Student: Which surface of the target does this binder cover? The target is a DUF1292 domain-containing protein from a Mollicutes bacterium, and the binder is a nanobody.
Target sequence: MKINVNDVITLKDNRQFLVLSDTIYNETRYLYIIELTEEGQEIVDNVKIVKEVVTGDGSKLVTVTDYDEIDYVKEALVESLDKNELI
Starting binder sequence: QVQLVESGGGLVQAGGSLRLSCAASGRLSLALYMAWFRQAPGKEREFVAAVSRSGSTHYADSVKGRFTISRDNAKNTVFLQMNSLKPEDTAVYYCAAEFFPDNPEDEDEYDYWGQGTQVTVSS

Backbone model:
Amino acid sequence: MKINVNDVITLKDNRQFLVLSDTIYNETRYLYIIELTEEGQEIVDNVKIVKEVVTGDGSKLVTVTDYDEIDYVKEALVESLDKNELI
Amino acid sequence: QVQLVESGGGLVQAGGSLRLSCAASGRLSLALYMAWFRQAPGKEREFVAAVSRSGSTHYADSVKGRFTISRDNAKNTVFLQMNSLKPEDTAVYYCAAEFFPDNPEDEDEYDYWGQGTQVTVSS
Repeated sequence: MKINVNDVITLKDNRQFLVLSDTIYNETRYLYIIELTEEGQEIVDNVKIVKEVVTGDGSKLVTVTDYDEIDYVKEALVESLDKNELI
Repeated sequence: QVQLVESGGGLVQAGGSLRLSCAASGRLSLALYMAWFRQAPGKEREFVAAVSRSGSTHYADSVKGRFTISRDNAKNTVFLQMNSLKPEDTAVYYCAAEFFPDNPEDEDEYDYWGQGTQVTVSS
């Protein structure tokens, strides 16, 4: 897994996101991410939680949409923002 | 410490103006939305205004045209400029912050709150 906090990542729909923080819950890594414009220069008011899912060829990111799953991890993701000294 | 600190409240005559500030420390400076709510004695807390990190704003109908919310991300501060104040605006004003709001006007979505600042508008 090569995604780091403060990386810009591109999701399957070709939209770009800045990785703000991460946490591990039940051995799964979750990322708190915020959308950037197509030029990658400005924040759009769209946040997501994604999780890493292990595949046969590595890992992929899956958007977390279940409200209970979000509730399990959102406080930890917000607290982990304290570790982000760049932003 | 991680906190929201309001300031700028006070006593003002009807028709006057007041500017509230809310300083965010730590991770709260990264909140997607920051908002002002207010609570008058004997009433439920109500939405006043919200602003996103990108500058999108939302206002309660009762304050549109009189109040302006703004956010300075470099200073980690949100402001509420209140003009043409009425006695009905008398309340404790609370600053709030949220990282995952679906509806930025809904107080139940905000997890982080300041202690409030009193605004009193005399007739």

Tutor: It covers a patch built from strand residues Y32, V47 and I49, helix residues K74, V78, E79, L81 and D82, and loop residues D45 and I87. Much of it is greasy, with acidic D45 and D82 and basic K74 set among the nonpolar side chains. All the structures and binding outcomes we discuss are computed, not measured. Binder residues are numbered straight along the chain, not by an antibody scheme.

Student: And how does the starting binder sit on it?

Tutor: Three loops do the work. In CDR1, R27 pairs with D82, L30 rests on L81 and I87, and L32 on D45 and V47. In CDR2, S52, S54 and S56 hydrogen-bond to D45. In CDR3, F99 lies against Y32, V78 and L81, F100 against Y32, I49 and K74, and Y112 against V78.

Student: First step, in CDR2. In a hypothetical where the starting design acquires S54->G, which direction would binding move?

Tutor: Downward, most likely, and by a lot, so the starting design stays the best so far. S54 bonds to D45 through both its backbone and its side chain. Glycine has no side chain to offer D45, which may be why the model no longer places the binder with confidence.

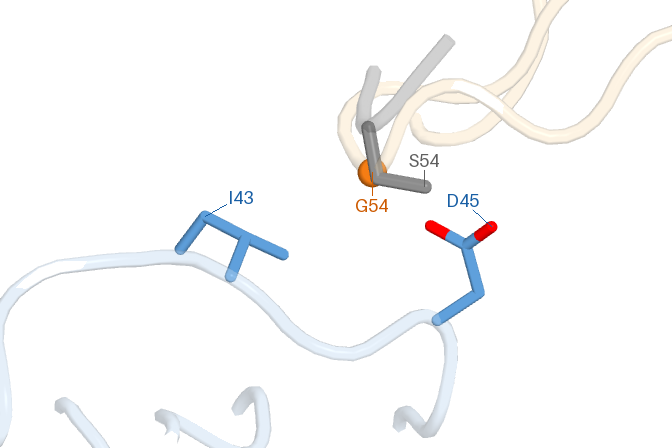
S54->G near target residues I43 and D45, with the old side chain gray, the new one orange and the target blue. Throughout, dashed lines are the polar contacts of just the one model drawn; the text goes by what most predictions agree on, which may be fewer bonds.

Student: Next step: Y33->R in CDR1, with F99->L and E107->S in CDR3. If we make these edits, do we lose affinity?

Tutor: Yes, predicted affinity falls far, and the edits are dropped. Y33 only grazes D45 and E107 has no steady contact, whereas F99 holds Y32, V78 and L81. Losing that aromatic ring is a plausible cause, but the edits come together and the variant has no reliable pose to inspect.

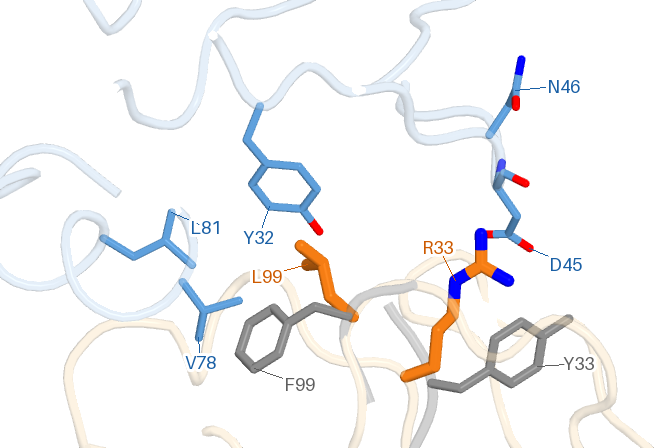
Y33->R and F99->L, laid onto the earlier design's pose, near target residues Y32, D45, V78 and L81.

Student: Identify the impact of R27->Q, F99->L and Y112->W together on the binding strength of this binder.

Tutor: Predicted binding strength decreases greatly, and the best design so far is unchanged. R27 forms a salt bridge with D82, which uncharged glutamine cannot do. F99 and Y112 both touch V78, so they may matter too. Again the model settles on no dependable pose, and the blame can't be divided.

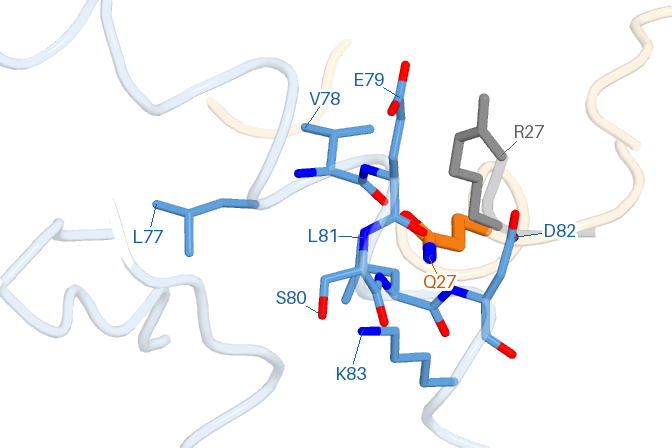
R27->Q, laid onto the earlier design's pose, near target residues V78, E79, L81 and D82.

Student: Back to CDR2 for the next step. Would one anticipate the R53->L variant to bind the target less well than the best design so far?

Tutor: No; better binding is predicted, and L53 is carried forward. R53 lightly touches I43 and D45; L53 lightly touches those and I34. Nonpolar leucine probably suits the two isoleucines better than a charged arginine does. In CDR3, F100 also gains contact with V47.

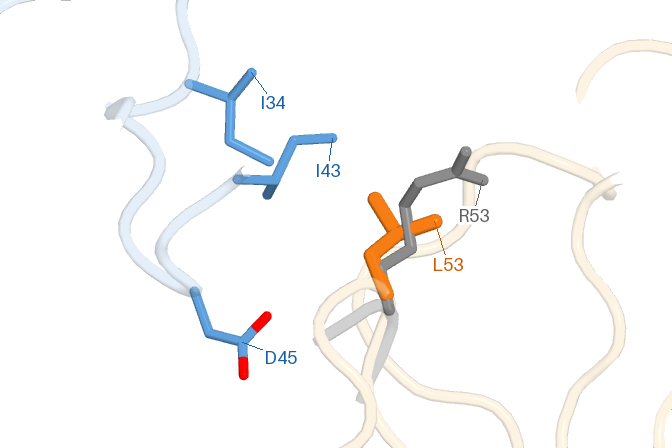
R53->L near target residues I34, I43 and D45.

Student: Describe the change in predicted affinity resulting from H58->N in CDR2 with F100->Y and E107->P in CDR3.

Tutor: Predicted affinity holds about steady, so the best design so far keeps H58, F100 and E107. Positions 58 and 107 have no steady contact before or after. Y100 gives up Y32 but keeps V47, I49 and K74 and adds K48 and I70. E98 and D111 gain salt bridges with K74, while S56 loses its bond to D45; these changes may offset each other.

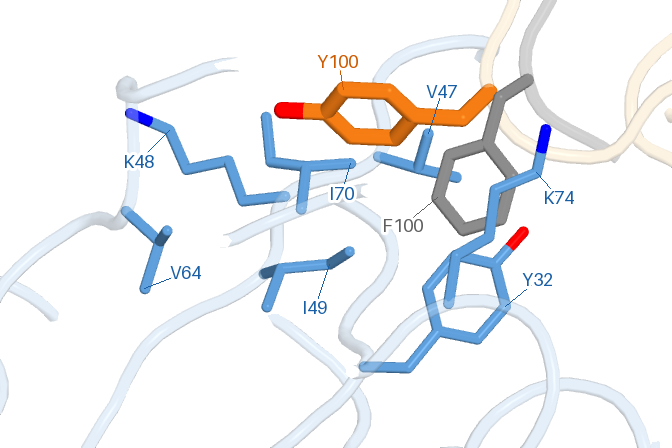
F100->Y near target residues Y32, V47, K48, I49, I70 and K74.

Student: Would you be able to tell me whether L28->F and L30->F in CDR1, plus S56->R in CDR2, damage the interface between this binder and the target?

Tutor: Yes, binding likely suffers, and none of the three is kept. F30 stays on I87 but trades L81 for L20. R56 only brushes D45, where S56 had a hydrogen bond, and S52 stops packing there. F28, like L28, has no steady contact. The weakened hold on D45 may explain the drop, despite a new E98 salt bridge with K74, but no single edit can be blamed.

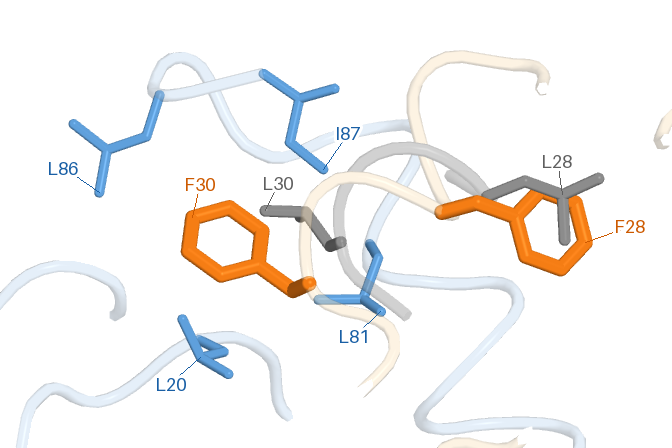
L28->F and L30->F near target residues L20, L81, L86 and I87.

Student: In a hypothetical where the best design so far acquires R27->L, which direction would binding move?

Tutor: Downward, most likely, so R27 stays. L27 still rests on V78 and L81 but loses E79 and every contact with D82, including the salt bridge. A neutral side chain can't answer that acidic residue's charge, which is the likely cost. The whole pose shifts as well, and F99 comes away from L81.

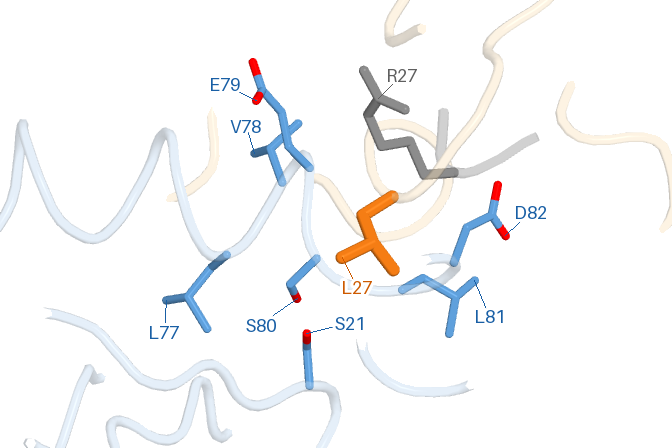
R27->L near target residues V78, E79, L81 and D82.

Student: Next step: L30->R in CDR1, with F100->Y and E107->P in CDR3. If we make these edits, do we lose affinity?

Tutor: No, we are predicted to gain it, and all three are carried forward. L30 rests on L81 and I87; the R30 side chain hydrogen-bonds to the backbone of both and still lies on I87. Y100 reaches V47, K48, I49, I70 and K74, and E98 and D111 again pair with K74. Since F100->Y and E107->P came out flat earlier alongside H58->N, L30->R probably matters here, though that isn't a clean test.

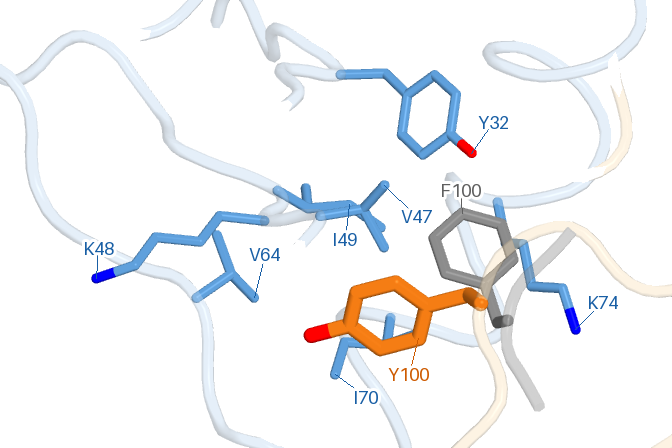
F100->Y near target residues Y32, V47, K48, I49, I70 and K74.

Student: Identify the impact of F99->S, in CDR3, on the binding strength of this binder.

Tutor: Predicted binding strength decreases greatly, and F99 remains. F99 covers V78 and L81 while its backbone bonds to Y32. Serine is small and polar, so it probably leaves that greasy spot poorly filled. The model finds no pose it trusts.

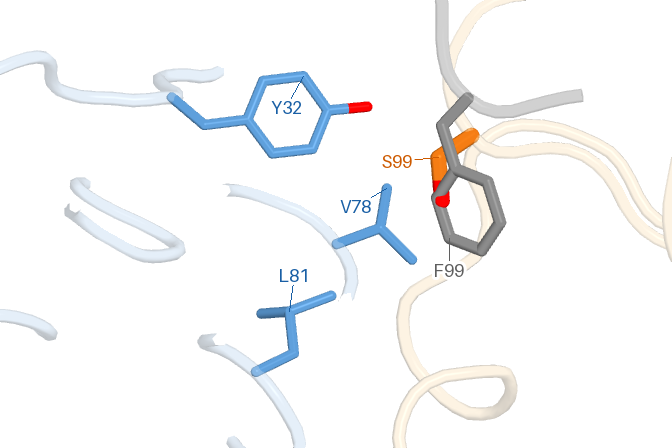
F99->S near target residues Y32, V78 and L81.

Student: Tyrosine keeps the ring. Would one anticipate the F99->Y variant to bind the target less well than the best design so far?

Tutor: Yes, much weaker binding is predicted, and F99 stays. Y99 itself keeps every listed contact: the backbone bond to Y32 and the packing on V78 and L81. The losses are in CDR1, where R27 stops packing on D82 and R30 lets go of I87. Tyrosine's added hydroxyl may sit badly against nonpolar neighbours, but the contacts don't fully explain so large a drop.

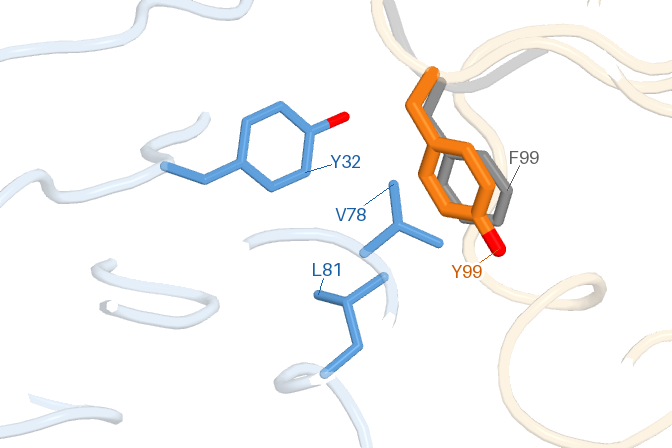
F99->Y near target residues Y32, V78 and L81.

Student: Describe the change in predicted affinity resulting from R27->S and L32->V in CDR1 with Y112->P in CDR3.

Tutor: Predicted affinity falls steeply, so all three are left out. R27 holds D82, L32 rests on D45 and V47, and Y112 just grazes V78. Serine has no charge to pair with D82, a likely part of the loss. With no trustworthy pose, the shares of the other two stay unknown.

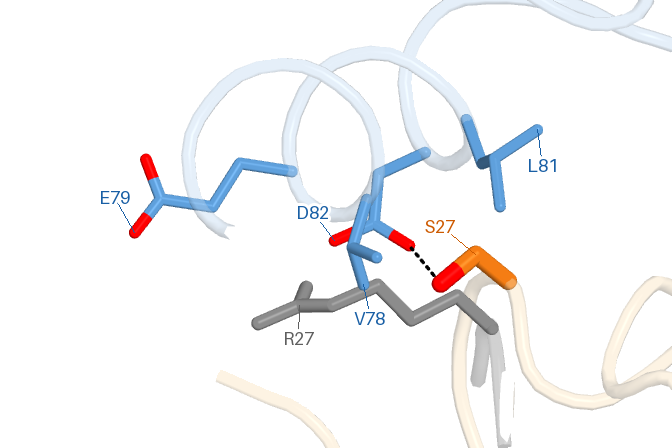
R27->S near target residues V78, E79, L81 and D82.

Student: Would you be able to tell me whether R30->F in CDR1, with Y100->L and P101->I in CDR3, damages the interface?

Tutor: Yes, binding likely suffers badly, and the best design so far stands. F30 packs on L81 and L86 but loses the hydrogen bonds R30 makes to the backbone of L81 and I87. L100 keeps V47 and I70 but drops K48, I49 and K74. Position 101 has no steady contact either way. Lost polar bonds and a smaller side chain at 100 could both contribute.

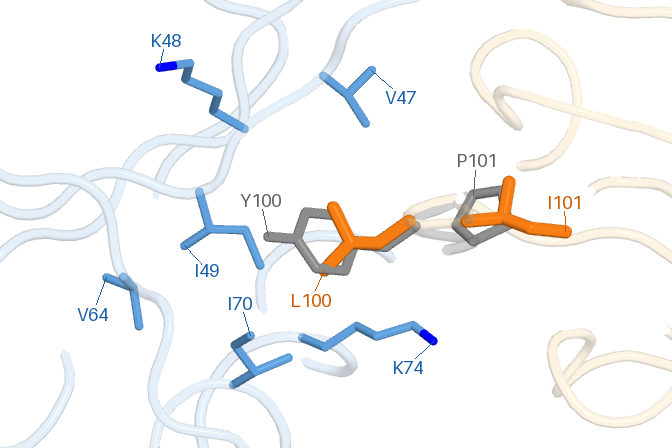
Y100->L and P101->I near target residues V47, K48, I49, I70 and K74.

Student: In a hypothetical where the best design so far acquires R27->M, L32->M and F99->R, which direction would binding move?

Tutor: Sharply downward, most likely, and nothing is carried forward. The edits remove the charge facing D82, change the side chain on D45 and V47, and put a charged one where F99 covers V78 and L81. That last swap looks ill suited to a greasy spot, but the edits aren't separated and no firm pose emerges.

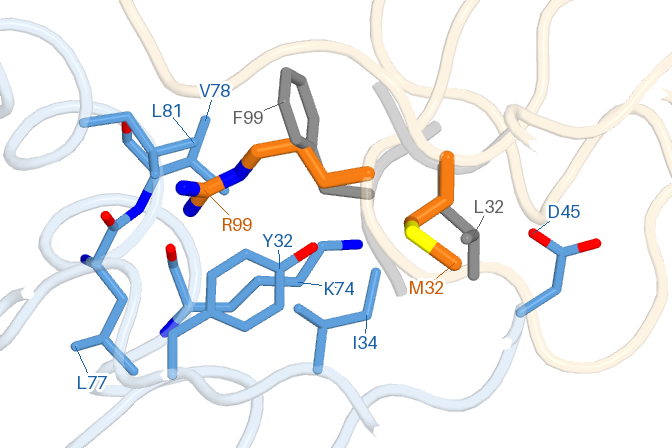
L32->M and F99->R, laid onto the earlier design's pose, near target residues Y32, D45, V78 and L81.

Student: Now a greasy replacement on its own: if we make F99->I, do we lose affinity?

Tutor: Yes, predicted affinity falls far, and F99 is retained. I99 keeps the backbone bond to Y32 and packs on Y32, K74 and V78, but it loses L81. R27 loses V78 and its salt bridge with D82, while R30 turns towards N6 and L20. Isoleucine is nonpolar but lacks the flat aromatic ring, which may be what this spot needs.

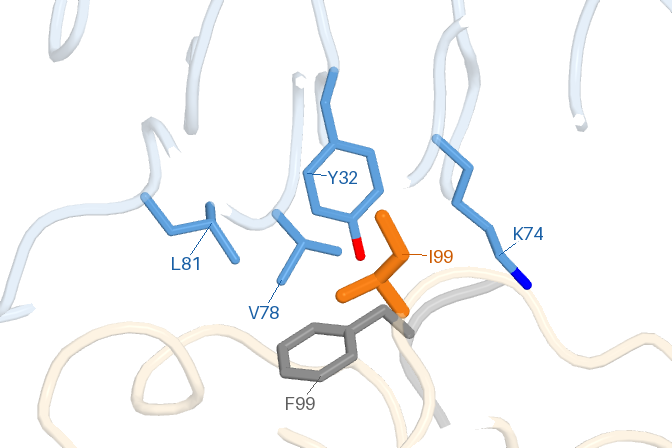
F99->I near target residues Y32, K74, V78 and L81.

Student: Identify the impact of R27->M, this time alone, on the binding strength of this binder.

Tutor: Predicted binding strength decreases, so arginine stays at 27. M27 packs on V78, L81 and D82, and its backbone bonds to D82, but the salt bridge is gone. R30 also loses I87. As with leucine, the missing positive charge is the likely cost.

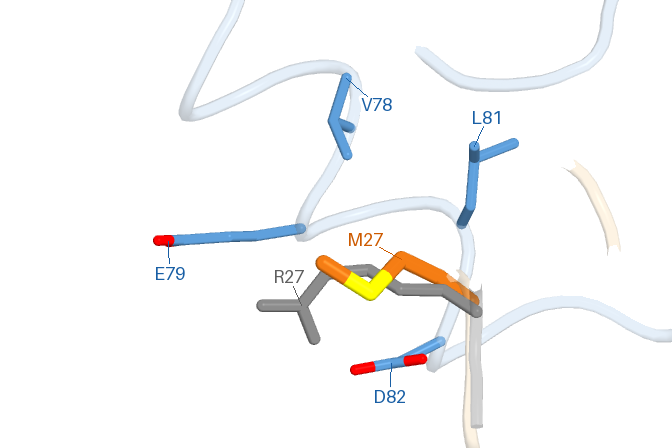
R27->M near target residues V78, E79, L81 and D82.

Student: Would one anticipate the variant with R30->G, H58->Y and Y100->L to bind the target less well than the best design so far?

Tutor: Yes, much weaker binding is predicted, and the edits are discarded. G30 only skims Y32 and L86, with no side chain to replace R30's hydrogen bonds. L100 keeps V47, K48 and I49 but loses I70 and K74. Y58 has no steady contact, as with H58. The lost contacts at 30 and 100 may both count.

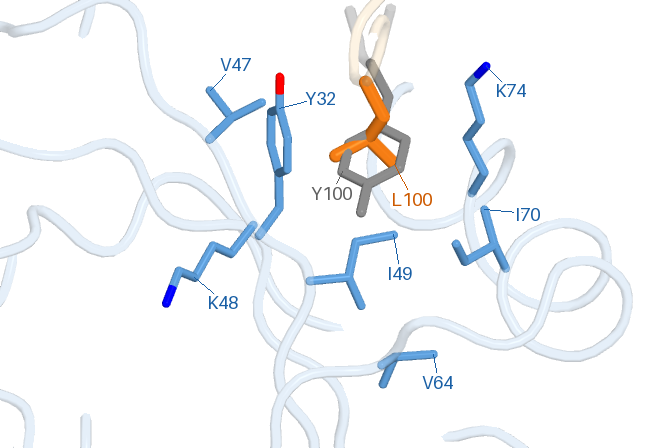
Y100->L near target residues Y32, V47, K48, I49, I70 and K74.

Student: Describe the change in predicted affinity resulting from S52->M, in CDR2.

Tutor: Predicted affinity falls, and S52 stays. M52 still packs on D45 but loses the hydrogen bond. Methionine's nonpolar side chain is probably a poor partner for an acidic residue.

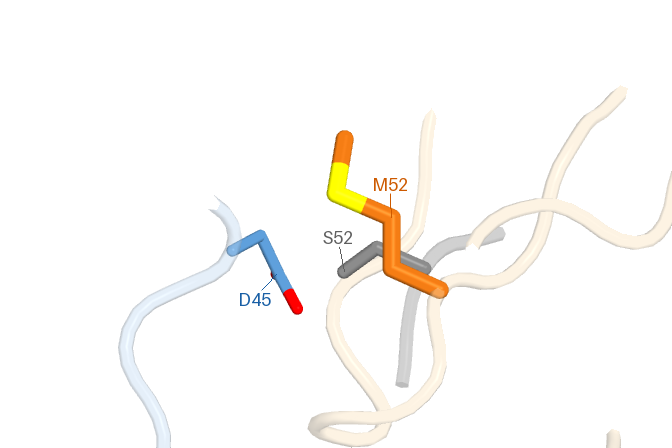
S52->M near target residue D45.

Student: Would you be able to tell me whether L32->Y, in CDR1, damages the interface?

Tutor: Yes, binding likely suffers badly, and L32 is kept. Locally Y32 of the binder looks richer: it keeps D45 and V47, adds I34, and hydrogen-bonds to the backbone of D45 and N46. Yet S54 loses its backbone bond to D45, S52 stops packing there, and R30 loses its bond to I87. The bulkier side chain may disturb its neighbours.

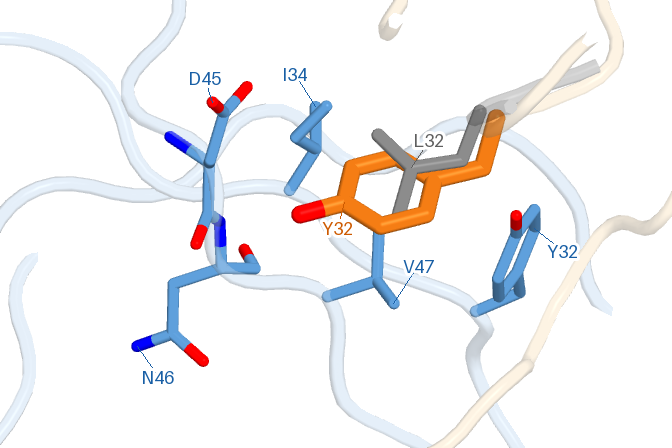
L32->Y near target residues I34, D45, N46 and V47.

Student: In a hypothetical where the best design so far acquires R30->S and L32->F in CDR1 and L53->R in CDR2, which direction would binding move?

Tutor: Far downward, most likely, so the best design so far is unchanged. R30 bonds to the backbone of L81 and I87, L32 packs on D45 and V47, and L53 on I43. Serine is too short to replace arginine's reach, and R53 restores the residue that leucine improved on. The model offers no confident placement, so the causes stay tangled.

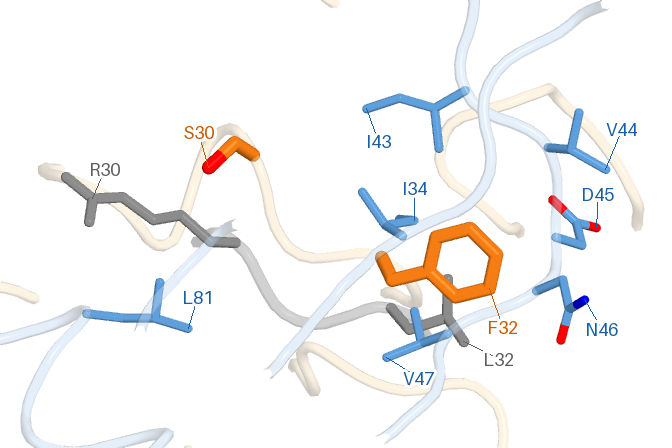
R30->S and L32->F near target residues I43, D45, V47 and L81.

Student: Which design stands at the end?

Tutor: The one carrying L30->R, R53->L, F100->Y and E107->P. It is predicted to bind far better than the start, with moderate confidence in its modelled interface.
Final binder sequence: QVQLVESGGGLVQAGGSLRLSCAASGRLSRALYMAWFRQAPGKEREFVAAVSLSGSTHYADSVKGRFTISRDNAKNTVFLQMNSLKPEDTAVYYCAAEFYPDNPEDPDEYDYWGQGTQVTVSS

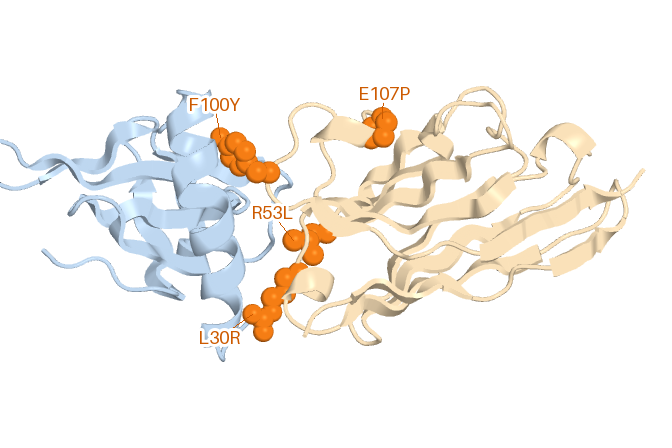
The whole final complex, with the target pale blue, the binder pale orange and the side chains that differ from the start shown as orange spheres.

Student: So what does this target want from a binder?

Tutor: The predictions favor these choices. At 99, keep phenylalanine over V78 and L81: serine, tyrosine and isoleucine each cost a great deal alone. At 27, keep a positive charge for D82; leucine and methionine each weaken binding alone. Around D45, keep small polar serines at 52 and 54, since S52->M and S54->G both hurt. S56 also bonds there, but its only replacement comes among other edits.

At 32, leucine is favored; tyrosine alone costs much, while valine, methionine and phenylalanine are tried only in losing combinations. At 53, leucine beats arginine beside I43. At 30, arginine's reach to the backbone of L81 and I87 looks useful, though it is never tested alone. At 100, a large aromatic seems suitable, with leucine appearing only in losing groups. E98 and D111 offer acidic partners for K74.

Avoid stripping charge opposite D82, losing polar contacts at D45, or altering F99. And don't judge an edit by its own contacts alone: F99->Y and L32->Y keep theirs, yet both are predicted to bind far worse.